The surface this nanobody covers is a largely helical face of the bacterial 50S ribosomal protein L29, where hydrophobic side chains lie among polar and charged ones.

Target sequence: MARGWESKAIESQQDDAERKPAERSPLTPDERARLQQRAGLQLALAETQAQMGAACRPAHREMLKLRLDAIQDQLKDL

Starting nanobody: QVQLQESGGGLVQAGGSLRLSCAASGSILIILLMGWYRQAPGKQRELVAAISRRGNTAYANSVKGRFTISRDNAANTVYLQMNSLKPEDTAVYYCNVFALPVLRGAADYWGQGTQVTVSS

Backbone model:
């Protein structure tokens, strides 16, 4: 019980100790933009999956499949 | 932002043809999906056709074999070739673009609509 949880807690504390705020480099503008785009695409993915679960009309479902595929392709490119 | 400019609507006799165009411009990283929807008076807006960046398509059953969607990725433009038009195709047609702009997450953009009227 305790050993497994202690190992994860130790790893988290080690990460914090190694990344003191005053010494960490901020994200570049390109890295920030890419993270923001990934987050937006991940949200769009979840919304599209939910819409797929509710959609009944065949053509609408086909469009949602195209949208899902397009979002997933763009996420791979980021 | 993303701006959409539609053209090509109008009045046509049954059996006739029209070609709709929609050009997207603005701060766009990539256009993921382009399509056409339509709305007739008293009805809900419905999908007509959609096309992916790679050219895969979806069509409403009511237009299969008569309408063809295509896109020019270099021009950020989508087309709808409408053949064998019927009075029931009468509606306002809306361009739709699902795009990733340069500084924002993916979103849907819509044209203002173009009227297609098919007389019997």
């Amino acid at each position: 019980m305790a050993r497994g949880w202690e190992s994860k807690a130790i790893e988290s504390q080690q990460d914090d100790a190694e990344r003191k705020p005053a010494e960490r480099s901020p994200l570049t503008p390109d890295e920030r933009a890419r993270l923001q785009q990934r987050a937006g695409l991940q949200l769009a993915l979840a919304e599209t999956q939910a819409q797929m679960g509710a959609a009944c009309r065949p053509a609408h479902r086909e469009m949602l499949k195209l949208r899902l595929d397009a979002i997933q392709d763009q996420l791979k490119d980021l | 932002q993303v701006q959409l400019q539609e053209s090509g609507g109008g009045l046509v006799q049954a059996g006739g043809s029209l070609r709709l165009s929609c050009a997207a411009s603005g701060s766009i990283l990539i256009i993921l999906l382009m399509g056409w929807y339509r709305q007739a008076p008293g009805k809900q807006r419905e999908l007509v056709a959609a096309i992916s960046r790679r050219g895969n398509t979806a069509y409403a059953n009511s237009v299969k074999g008569r309408f063809t969607i295509s896109r020019d990725n270099a021009a950020n433009t989508v087309y709808l070739q409408m053949n064998s038009l019927k009075p029931e195709d009468t509606a306002v047609y809306y361009c739709n673009v699902f795009a990733l702009p340069v500084l924002r997450g993916a979103a849907d953009y819509w044209g203002q609509g173009t009227q297609v009227t098919v007389s019997s």

Every structure and every effect on binding here is computed, not measured. Residues are numbered sequentially along each chain, with no antibody numbering scheme. Mutations are always in the binder, and each candidate is compared with the parent sequence, the best design up to that point.

Can A58V+L100Q be regarded as beneficial for engaging the target? Yes, it is predicted to be beneficial. In CDR2, A58 rests against target E62, and the larger valine also reaches target L66. In CDR3, Q100 keeps the leucine's packing on target Q37 and L41 while adding hydrogen bonds to the side chain and backbone of Q37. Either the fuller hydrophobic contact or the polar pairing could account for the gain. Both mutations enter the parent sequence.

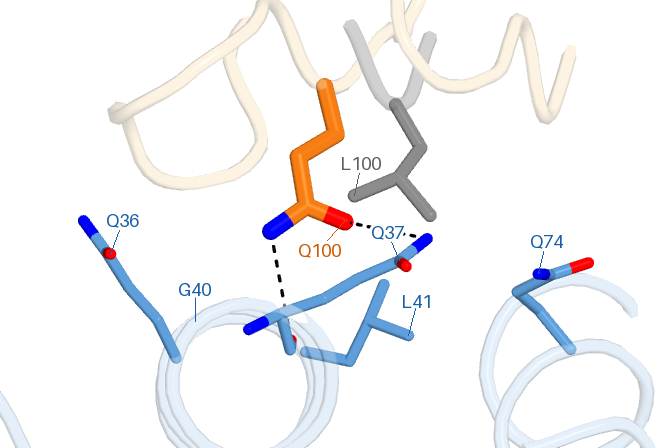
L100Q beside target Q37 and L41, with the old side chain in gray, the new one in orange and target residues in blue. Only one of the repeated predictions is pictured each time, with dashes for its possible hydrogen bonds; the text goes by what most predictions agree on, which may be fewer bonds.

Is the L33D+R53K candidate expected to bind less or more avidly than the parent sequence? Far less avidly, and the model finds no reliable way to place it. L33 in CDR1 lies against target M63, L66 and R67, while R53 in CDR2 hydrogen-bonds to target Q74. Lysine keeps arginine's charge, so the likelier culprit is the aspartate, whose charge would be costly to bury against methionine and leucine. Neither mutation is tested alone, and neither is kept.

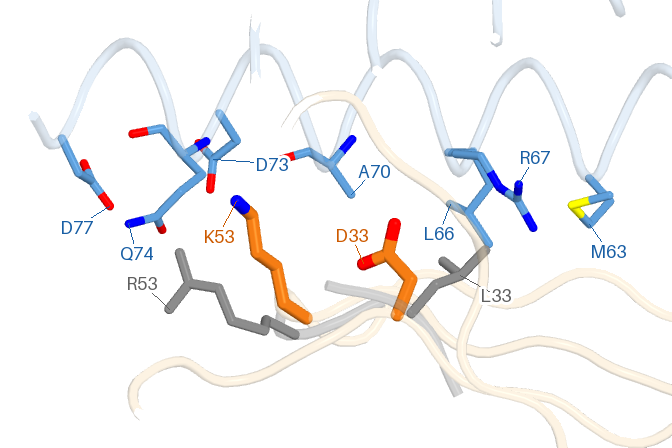
L33D+R53K laid onto the parent's pose, with target M63, L66, R67 and Q74.

So if I introduce N56E+L103M, does predicted binding go down? No, it holds steady. N56 in CDR2 only grazes target L66. Glutamate packs against that leucine but brings a negative charge near target D73, and the two effects may cancel. In CDR3, methionine at 103 brushes target Q36 as lightly as leucine does. The parent sequence stands.

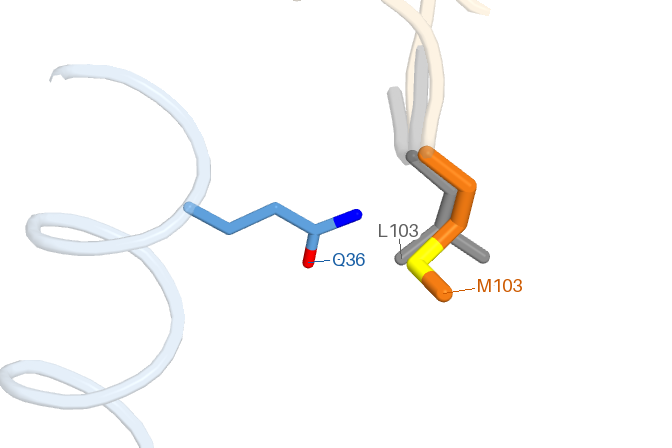
L103M near target Q36.

Would I30S help or hurt the modelled interaction? Neither, really. I30 in CDR1 sits against target Q74, and the small, polar serine maintains that contact, so hydrophobic bulk seems unnecessary here. Elsewhere, binder L32 picks up target L41 while framework L47 loses target A59. The parent keeps its isoleucine.

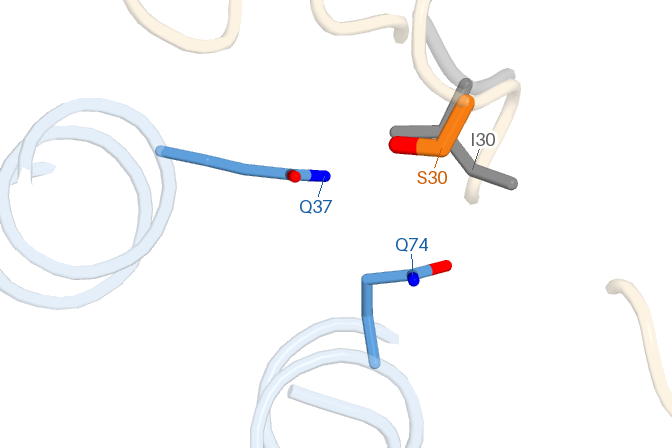
I30S with target Q37 and Q74.

Does the model regard D108F as beneficial? No, it is strongly detrimental. D108 in CDR3 forms a salt bridge with target R67, and phenylalanine can lie against that arginine but cannot balance its charge. Binder L32 also loses target A70, and binder L47 loses target A59. This single mutation gives good grounds to infer that the charge pair anchors the interface, and D108 stays.

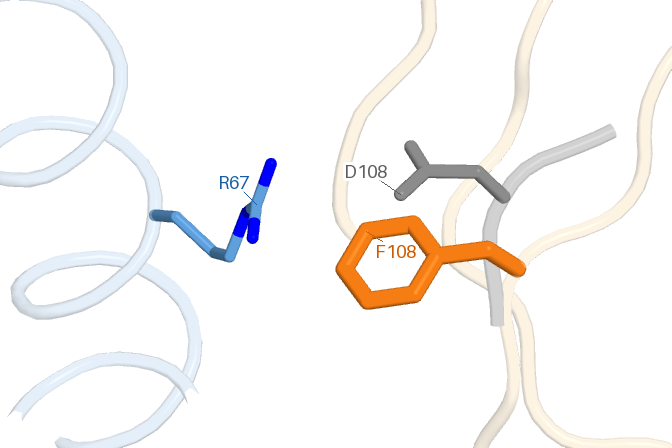
D108F beside target R67.

May I ask whether the A106V candidate is predicted to bind less or more avidly than its parent? More avidly. A106 in CDR3 hardly reaches target G40 and A44, whereas valine settles against target L41 and A44. Small residues leave room on a helix surface, and the added methyl groups plausibly fill it. Binder L32 also gains contact with target L41 and I71, although binder Q100 gives up its hydrogen bond to the target Q37 backbone. A106V joins the parent sequence.

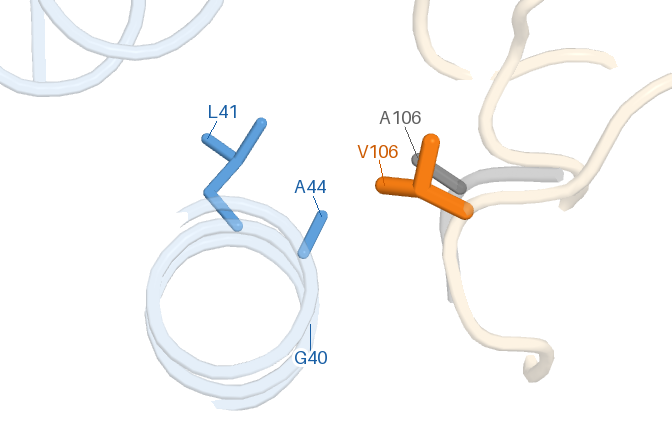
A106V with target G40, L41 and A44.

If I introduce F98R+Q100Y, does computed binding go down? Yes, it drops sharply. F98 in CDR3 lies against target R67 and I71. Arginine loses I71 and sets a positive charge beside R67, and the salt bridge from binder D108 disappears. Y100 extends the glutamine's contact with target Q37 to G40 and L41 and hydrogen-bonds to the Q36 backbone, but binder V106 loses target L41. Charge repulsion is a reasonable explanation, though the tyrosine may share the blame. Both mutations are discarded.

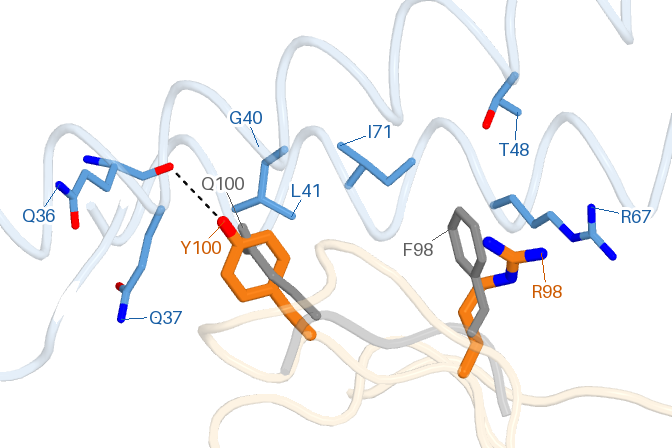
F98R+Q100Y with target Q36, Q37, G40, L41, R67 and I71.

Would I51A be expected to help or hurt? Neither. Position 51 in CDR2 only skims target L66 with either side chain, so there is little direct contact to lose. Binder V58 gains target M63, while binder R53 loses a salt bridge to target D77. The parent sequence is unchanged.

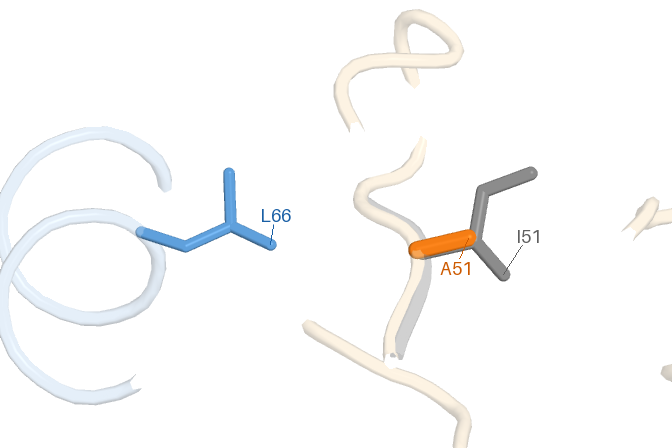
I51A near target L66.

Can F98Y+R104H be counted as beneficial for engagement? No, it is predicted to be inconsequential. Tyrosine covers target R67 and I71 just as phenylalanine does, which suggests that the ring matters and an added hydroxyl is tolerated. At CDR3 position 104, histidine and arginine alike make only glancing contact with target Q36. Neither mutation is carried forward.

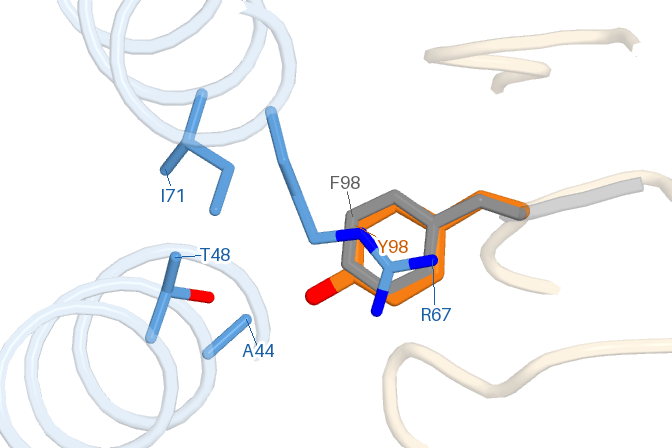
F98Y with target R67 and I71.

Does the R104Q candidate bind less or more avidly than the parent in the model? About equally avidly. Arginine's faint touch on target Q36 gives way to a glutamine with no lasting target contact. Removing the charge at no apparent cost suggests that this position contributes little. The parent retains R104.

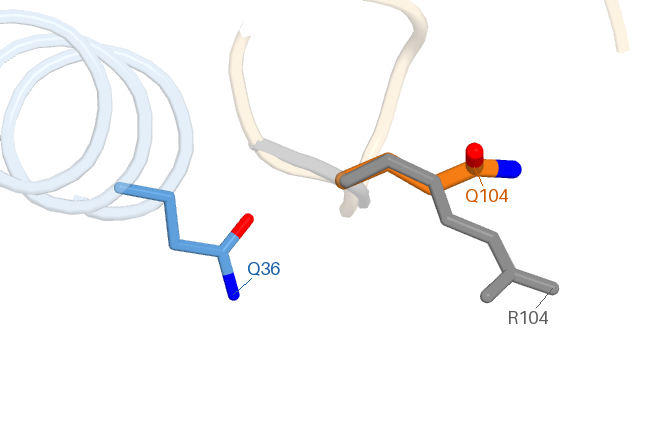
R104Q near target Q36.

So if I introduce L103I, is binding expected to fall? No, it stays level. Leucine just brushes target Q36, and isoleucine makes no consistent contact at all. Binder L33 regains target M63, and binder Q100 recovers its hydrogen bond to the target Q37 backbone, yet these shifts bring no clear advantage. The mutation is not adopted.

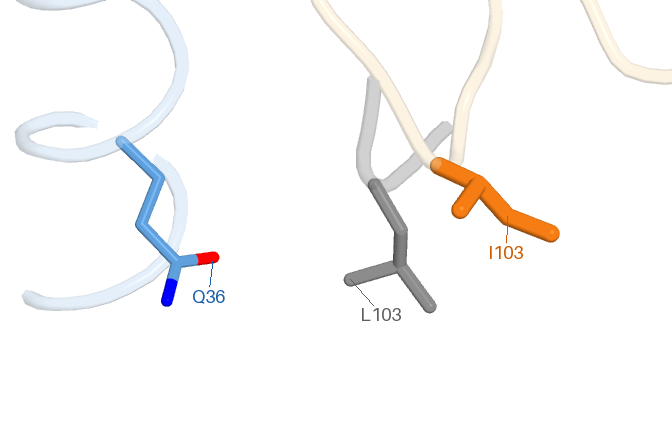
L103I near target Q36.

Would I30S+Q100L help or hurt the predicted interaction? Neither, really. S30 hydrogen-bonds to target Q74, where isoleucine simply packs. L100 keeps the glutamine's contact with target Q37 and also reaches Q74. The backbone of binder P101 gains a hydrogen bond to target Q37, while binder V106 slips off target A44 and binder L32 off target L41. Since leucine can return here without a net loss, glutamine at 100 looks dispensable, at least alongside S30. The parent sequence stays as it is.

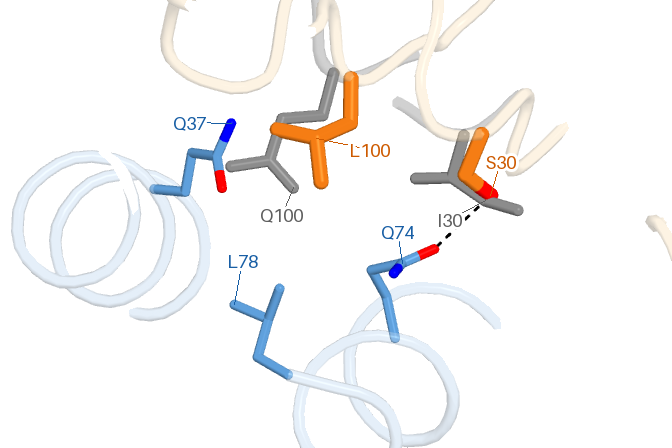
I30S+Q100L, the parent laid onto the new pose, with target Q37, Q74 and L78.

Can T57Y be regarded as beneficial in the model? No, it makes no real difference. Threonine at this CDR2 position is at the very edge of contact with target L66, and so is the much larger tyrosine. Extra bulk presumably achieves little unless it is directed at the target. T57 remains.

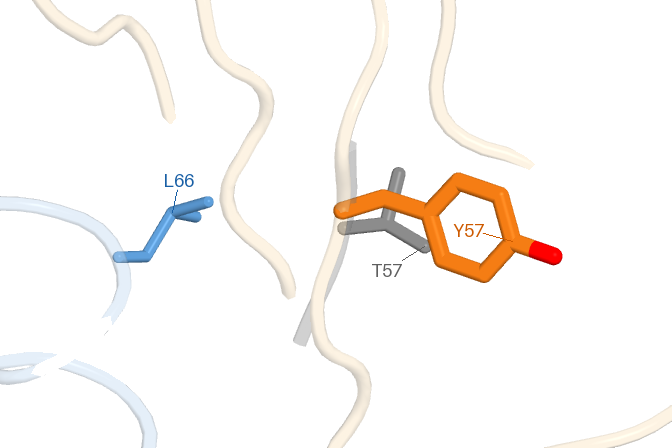
T57Y near target L66.

Is the L29R+L103T candidate predicted to bind less or more avidly than its parent? More avidly. In CDR1, arginine preserves L29's packing on target Q37, and its long, polar-tipped side chain adds a hydrogen bond to target Q74. T103 loses the leucine's marginal contact with target Q36. Binder N96 now hydrogen-bonds to target R67, and binder L33 and V58 pick up target M63 and A59 respectively, though binder R53 loses its salt bridge to target D77. Earlier substitutions at 103 are neutral, which points toward R29 without isolating it. Both mutations pass into the parent sequence.

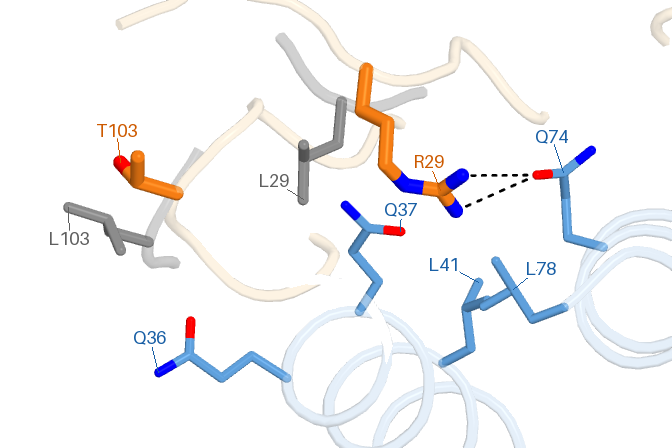
L29R+L103T with target Q36, Q37 and Q74.

If I introduce Y59D+F98V, does modelled binding go down? Yes, it drops. Binder Y59 in CDR2 only grazes target A59, and aspartate makes no steady contact. V98 still meets target R67 but falls short of I71, which the phenylalanine ring reaches. Binder R29 also loses its hydrogen bond to target Q74, and binder L33 and L47 lose target M63 and A59 respectively. The missing ring is a likely cause, consistent with the arginine and tyrosine results at 98, but Y59D may contribute. Neither mutation is kept.

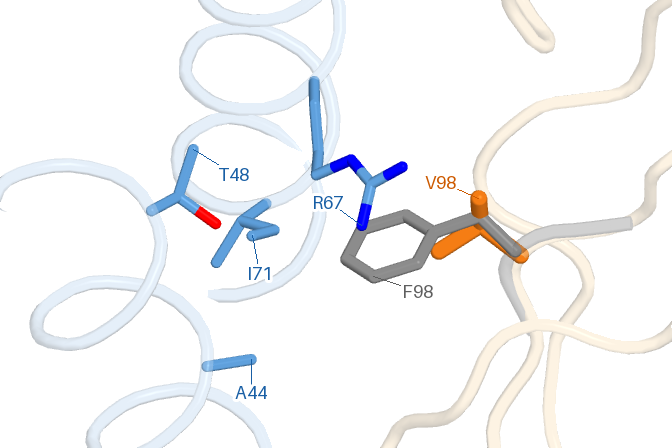
F98V with target R67 and I71.

Would R29Y+A50V help or hurt, according to the prediction? Neither, really. Y29 holds on to target Q37 but lacks the arginine's hydrogen bond to Q74. In CDR2, A50 merely skirts target M63 and L66, while valine packs against M63. Binder L33 loses that methionine, and the hydrogen bond from binder N96 to target R67 goes too. New packing may offset these losses, or the hydrogen bonds may be worth little. The parent sequence stands.

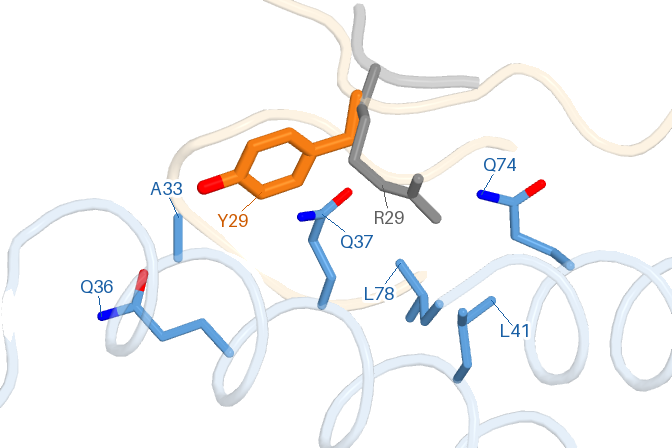
R29Y with target Q37 and Q74.

The best design overall is therefore the starting nanobody with L29R+A58V+L100Q+L103T+A106V. It is predicted to bind far better than the start, and its interface is modelled with confidence.

Final sequence: QVQLQESGGGLVQAGGSLRLSCAASGSIRIILLMGWYRQAPGKQRELVAAISRRGNTVYANSVKGRFTISRDNAANTVYLQMNSLKPEDTAVYYCNVFAQPVTRGVADYWGQGTQVTVSS

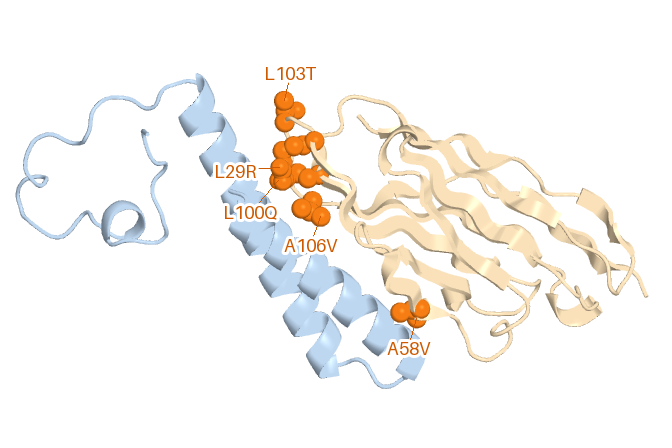
The whole final complex, with the target in pale blue, the binder in pale orange and the side chains that differ from the start as orange spheres.

For this target, the predictions favor hydrophobic packing around a charge pair. The best-supported requirements are an acidic residue at binder position 108, facing target R67, and a valine-sized hydrophobic residue at 106, against target L41 and A44. Evidence from paired mutations favors an aromatic ring at 98, spanning target R67 and I71, and a hydrophobic residue at 33, on target M63, L66 and R67. Binder V58 extends that packing to target A59, E62 and L66. Binder L32, L47 and N96, and the salt bridge from binder R54 to target D73, also contribute contacts but are never tested by mutation.

Around target Q37 and Q74, the predictions are more permissive. Binder R29 and Q100 supply hydrogen bonds in the best design, but candidates with tyrosine at 29 or leucine at 100 fare about as well, and position 30 accepts isoleucine or serine. Binder positions 51, 56, 57, 103 and 104 tolerate the substitutions tried and show no clear gain of their own. The changes to avoid are removing the acid opposite target R67 and, less certainly, placing a positive charge beside that arginine, shrinking the ring at 98, or burying a charge at 33.